# Mutating a nanobody against an Escherichia coli Ig-like domain

The target is an Ig-like domain-containing protein from Escherichia coli.

Target sequence: PASASVKVGATTTLTFTVKPDGASDKAISVHSSDPQTATVTLNGLVATVKGVKQGSVSIVGMTADGNFVAVAAVAVSAAG

Starting nanobody, numbered sequentially along the chain: QVQLQESGGGLVAAGGSLRLSCAASGNTSDIFITGWYRQAPGKERELVASIFSFGLTYYADSVKGRFTISRDNAKNTVYLAMASLKPEDTAVYYCAALSRSQFYGITNLPTEMAYWGQGTQVTVSS

All structures and effects described here are computed predictions, not measurements.

1. Thr107Asp puts a negative charge in the binder's CDR3 loop. The starting design has no reliably placed complex, so Thr107 has no assignable contacts. The change seems to do nothing for predicted binding. The position of the binder remains uncertain, and the starting design stays as the current lead.

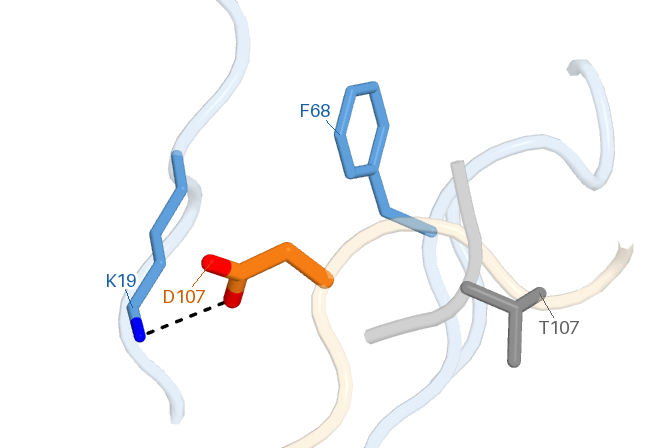
Thr107Asp near target Lys19 and Phe68, with the old binder overlaid on the new pose, the old side chain gray, the new one orange and target residues blue. These views use one predicted model apiece and draw its polar contacts as dashes; some don't hold up in repeat predictions, and the text doesn't count them.

2. Tyr58Ile in CDR2 and Asn108Ile in CDR3 replace two residues whose partners are unknown. The binder with both mutations roughly matches the current lead in predicted binding. Two extra aliphatic side chains do not settle how it docks, and neither is kept.

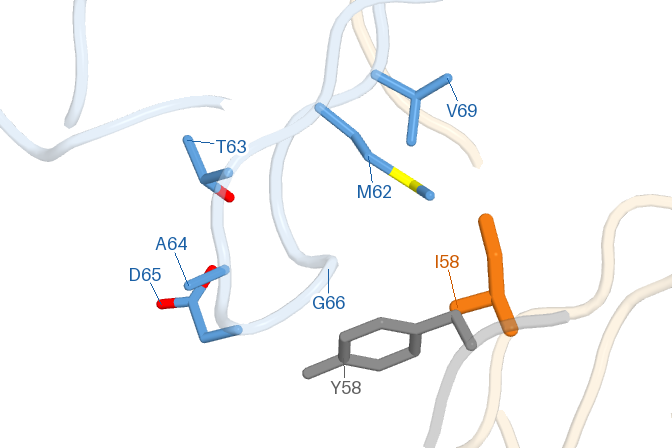
Tyr58Ile beside target Met62 through Gly66 and Val69.

3. Ile106Val trims one carbon from a CDR3 residue with no established contacts. The predicted effect on binding is neutral. The complex is still poorly defined, and Ile106 stays.

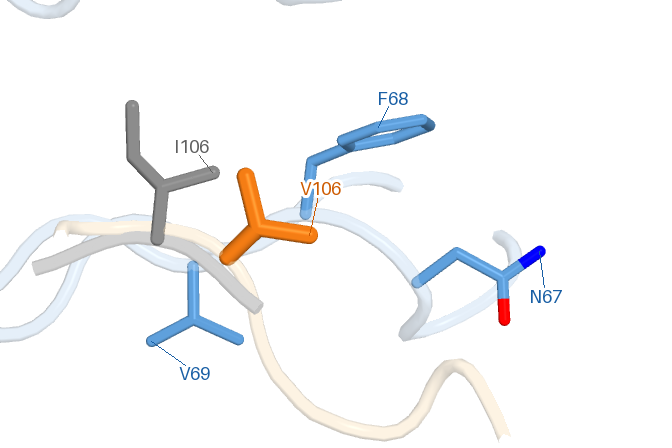
Ile106Val with target Asn67, Phe68 and Val69.

4. Leu56Asn swaps a hydrophobic CDR2 side chain, also without assignable contacts, for a polar amide. Predicted binding goes down. Losing nonpolar surface may be the cause, though there is no trustworthy structure to show it. Leu56 is retained.

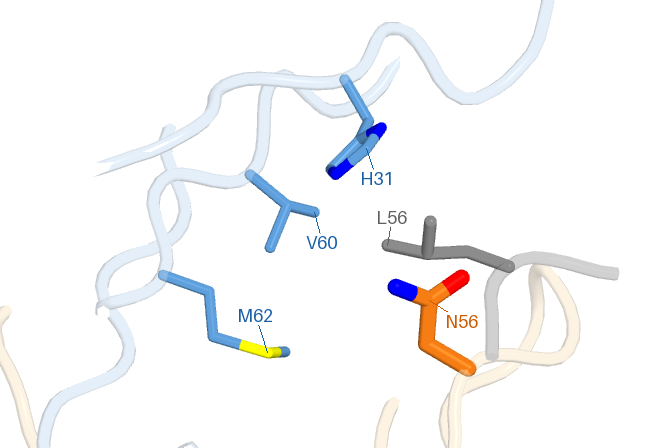
Leu56Asn near target His31, Val60 and Met62.

5. Phe54Asp replaces a CDR2 aromatic ring, its partners still unclear, with a short acid. Applied to this binder, it is predicted to be detrimental to binding. Docking remains uncertain, so a need for the ring is only a tentative inference. Phe54 stays.

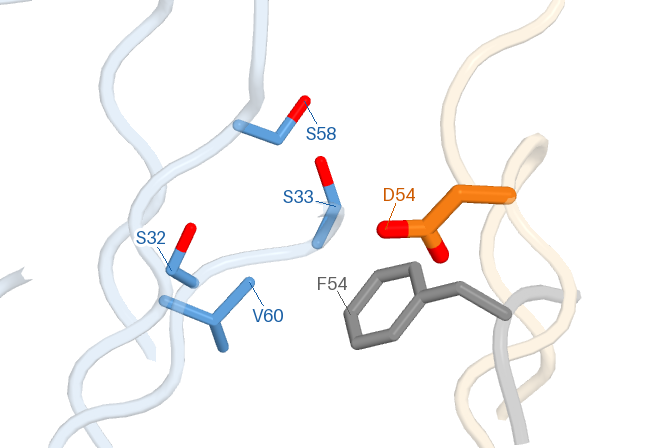
Phe54Asp with target Ser32, Ser33, Ser58 and Val60.

6. Thr107Val exchanges a hydroxyl for a methyl group on a residue with no defined contacts. The binder ends up binding far better in the prediction and becomes the current lead. It now docks in a definite orientation, with a backbone-to-backbone hydrogen bond between Val107 and Val69 on a target strand. Valine may help this version of CDR3 settle against the strand, but the bond does not itself explain the gain, since threonine has the same backbone groups.

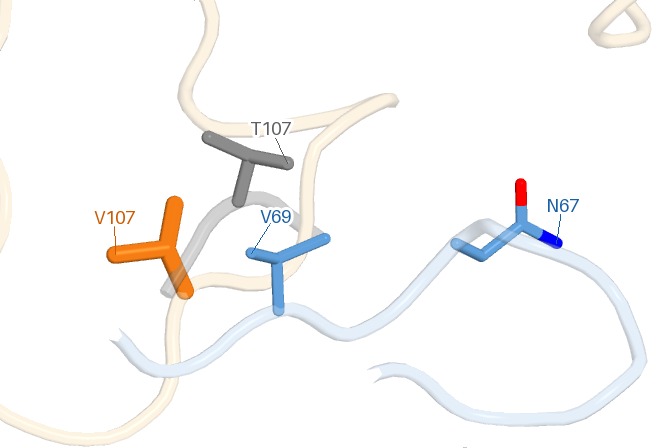
Thr107Val beside target Asn67 and Val69.

7. Tyr58His alters a residue that hydrogen-bonds to the backbone of target Asp65 and rests against Asp65 and Gly66. The change seems to hurt predicted binding badly and is dropped. The binder can no longer be placed reliably, which suggests that, in this sequence at least, docking depends on tyrosine's hold on that target loop.

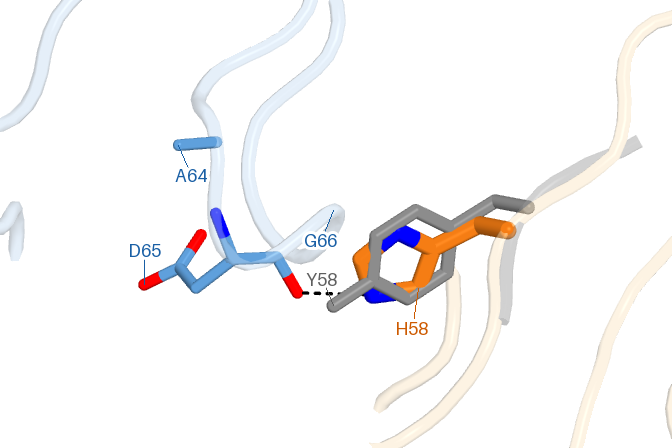
Tyr58His near target Ala64, Asp65 and Gly66.

8. Leu98Met changes a CDR3 residue that makes no lasting contact with the target. The binder with Met98 is predicted to outbind the current lead and takes its place. Methionine makes no consistent contact either, but binder Phe54 now touches target Ser32. The benefit is probably indirect, perhaps because a flexible, unbranched side chain lets the binding loops adjust.

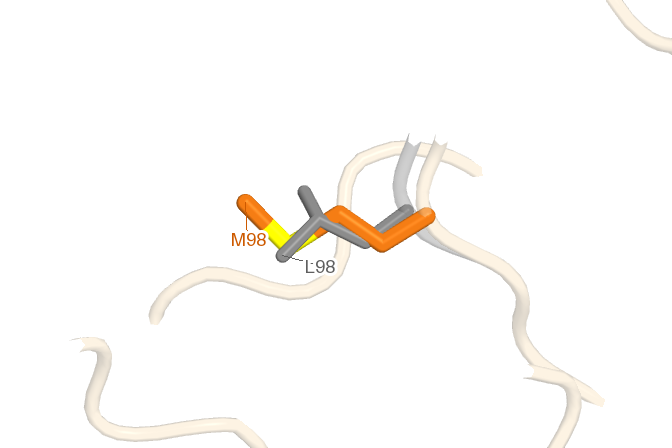
Leu98Met, with no target residue near enough to draw.

9. Arg100Trp and Val107Met come together in CDR3. Arg100 hydrogen-bonds to target Ser58 and leans on Val71, while Val107 pairs with the backbone of target Val69. The call on predicted binding is strongly unfavorable. Trp100 lies against both of arginine's partners without the hydrogen bond, and Met107 keeps the backbone pairing. Binder Phe32 loses target Ser58 and Val60, and binder Phe54 loses target Ser32. The bulky indole may displace its neighbors, but the two effects cannot be separated. Both mutations are discarded.

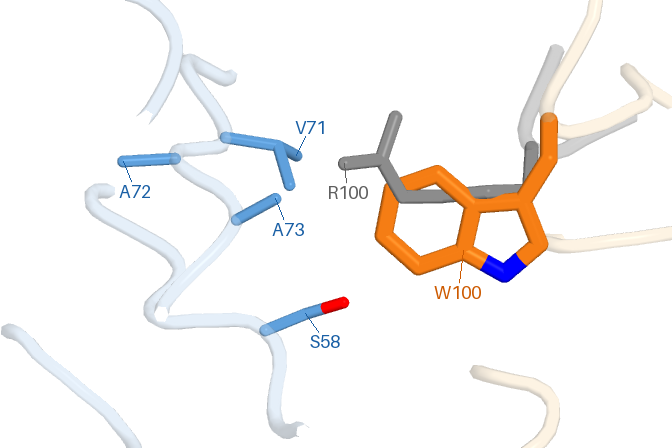
Arg100Trp with target Ser58, Val71, Ala72 and Ala73.

10. Phe103Trp enlarges a CDR3 ring that sits on target Val69 and Val71. Computed binding goes down sharply. Tryptophan still touches both valines, but binder Arg100 loses its hydrogen bond to target Ser58. The larger ring probably fits only at the expense of that nearby bond, and Phe103 stays.

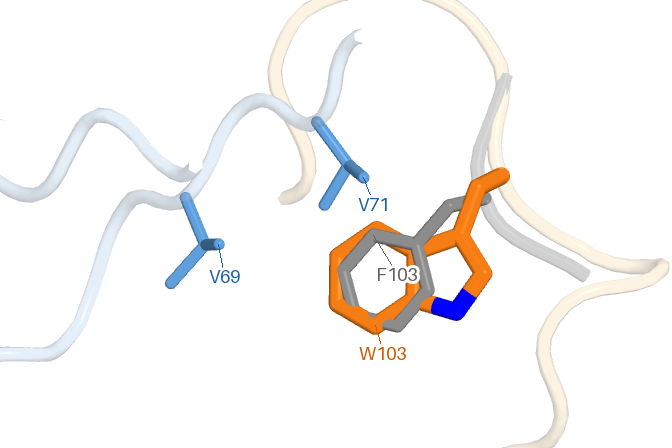
Phe103Trp against target Val69 and Val71.

11. Phe103Tyr adds a hydroxyl to the same ring over target Val69 and Val71, and Val107Leu lengthens the residue paired with the Val69 backbone. Together they are predicted to be highly detrimental to binding. Leu107 keeps the backbone bond and adds packing with target Val69, but Tyr103 has no stable contact. Binder Arg100 loses target Ser58 and Val71, while binder Tyr104 now meets Val71. A hydroxyl may be unwelcome on this nonpolar patch, although leucine could share the blame. Neither is kept.

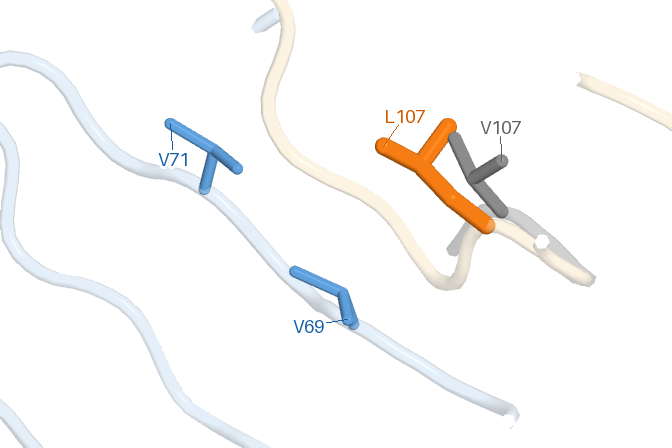
Val107Leu near target Val69 and Val71.

12. Phe52Tyr adds a hydroxyl to a CDR2 ring nestled among target Val60, Met62 and Val69. The binder ends up with far worse predicted binding. It docks differently, with Tyr52 hydrogen-bonding to target His31 and touching His31 and Val60. Burying a hydroxyl among hydrophobic side chains is costly, which may drive the shift toward a polar partner. Phe52 remains.

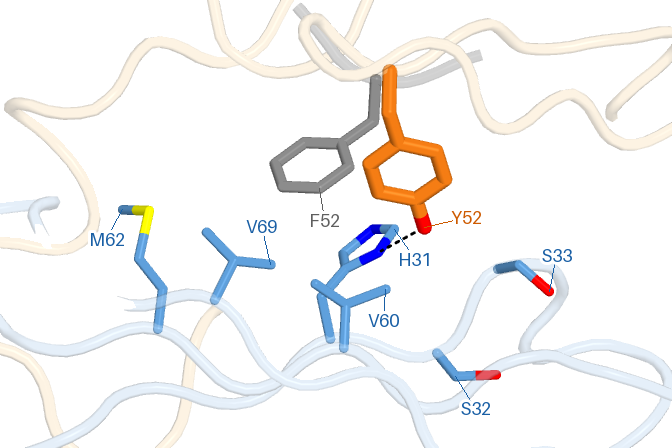
Phe52Tyr with target His31, Ser32, Ser33, Val60, Met62 and Val69.

13. Tyr58His is now paired with Pro110Val in CDR3. Tyr58 bonds to the backbone of target Asp65 and touches Asp65 and Gly66, while Pro110 rests on target Asn67. The double change seems to help predicted binding, and this design becomes the current lead. His58 hydrogen-bonds to the backbone of target Ala64 and contacts Met62, Asp65 and Gly66. Val110 still meets target Asn67, while binder Leu47 loses target Gly66. Histidine fares badly in step 7, so context appears to matter: replacing the rigid proline, or having Met98 present, may let it settle against the loop. Neither new mutation can be credited alone.

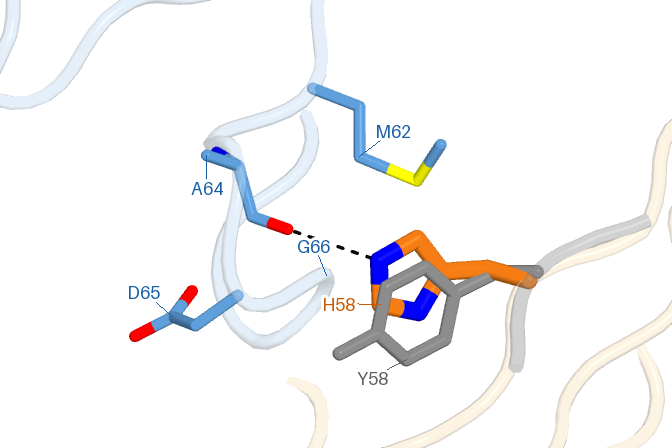
Tyr58His beside target Met62, Ala64, Asp65 and Gly66.

14. Phe54Leu removes a ring that spans target Ser32, Ser33 and Val60. The binder with Leu54 is predicted to underperform the current lead by a wide margin. Leucine reaches only Ser33, and binder Phe32 loses target Ser58, although binder Leu56 gains target Met62. Together with step 5, this suggests that the site needs a broad, flat ring and that hydrophobicity alone is insufficient. Phe54 stays.

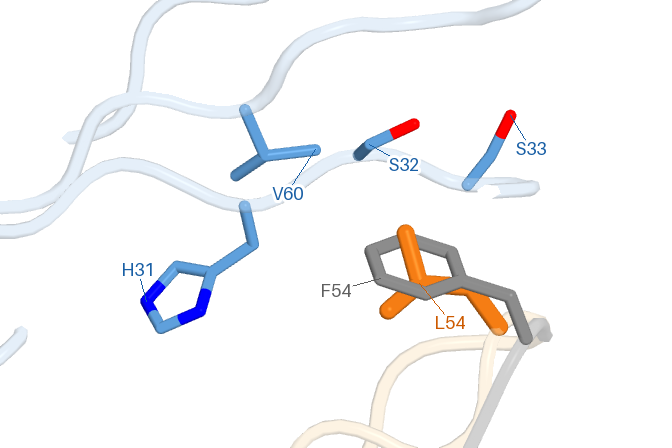
Phe54Leu with target His31, Ser32, Ser33 and Val60.

15. Ile33Val shortens a CDR1 residue with no persistent target contact. The call on predicted binding is neutral, and Ile33 stays. Val33 likewise has no regular partner, while binder Leu56 gains target Met62 and binder Leu109 loses its packing with target Asn67. The missing carbon probably matters little because it does not engage the target directly.

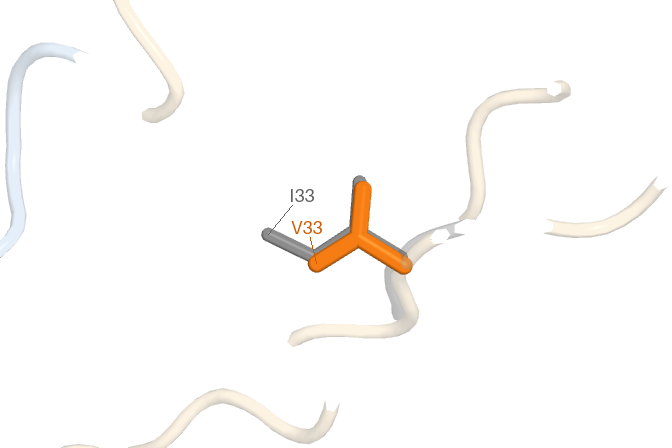
Ile33Val, with no target residue close enough to show.

16. Val107Thr restores the original residue where the binder pairs with the backbone of target Val69. Predicted binding stays about the same, and Val107 is retained. Threonine makes the same backbone bond. The large benefit of step 6 thus depends on context, perhaps because the mutations adopted since then hold the binder in place without valine's help.

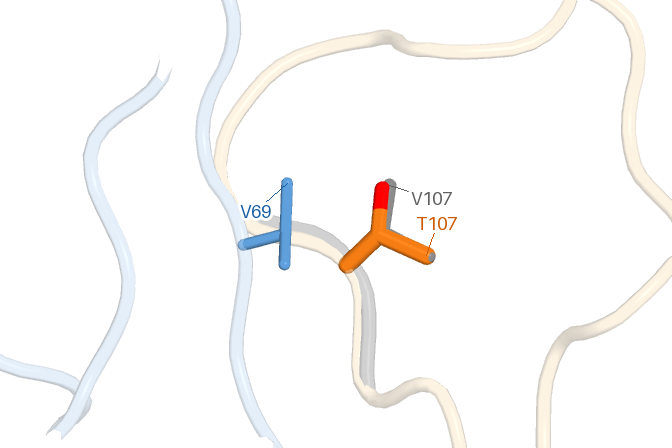
Val107Thr beside target Val69.

The best design is the one from step 13, carrying Tyr58His, Leu98Met, Thr107Val and Pro110Val. It is predicted to bind far better than the start, with a confidently modelled interface.

Final sequence: QVQLQESGGGLVAAGGSLRLSCAASGNTSDIFITGWYRQAPGKERELVASIFSFGLTHYADSVKGRFTISRDNAKNTVYLAMASLKPEDTAVYYCAAMSRSQFYGIVNLVTEMAYWGQGTQVTVSS

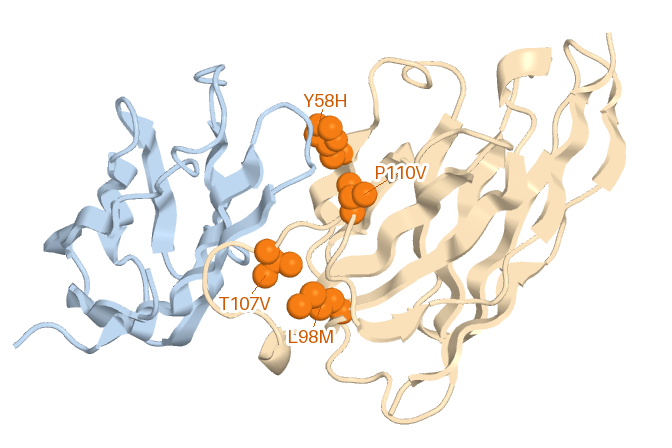
The whole final complex, with the target pale blue, the binder pale orange and side chains that differ from the start as orange spheres.

The predictions favor a binder that covers the target's hydrophobic strand residues Val60, Met62, Val69 and Val71 with phenylalanines at positions 32, 52, 54 and 103. Phe32 is untested, but every design replacing one of the other three fares worse. Nonpolar Leu56 and Ile106 flank this patch, the first meeting target His31 and the second target Thr17 and Phe68.

They also favor hydrogen bonds around the patch: binder Arg100 to target Ser58, the backbones of binder residues 107 and 109 to those of target Val69 and Asn67, and a polar ring at binder position 58 to the target backbone at Ala64 or Asp65. Histidine serves at 58 in the presence of Met98 and Val110, and in that setting either valine or threonine suits 107. The changes to avoid, by these predictions, are adding hydroxyls to the central rings, enlarging Phe103, removing the ring at 54, putting asparagine at 56 and disturbing the Arg100 hydrogen bond.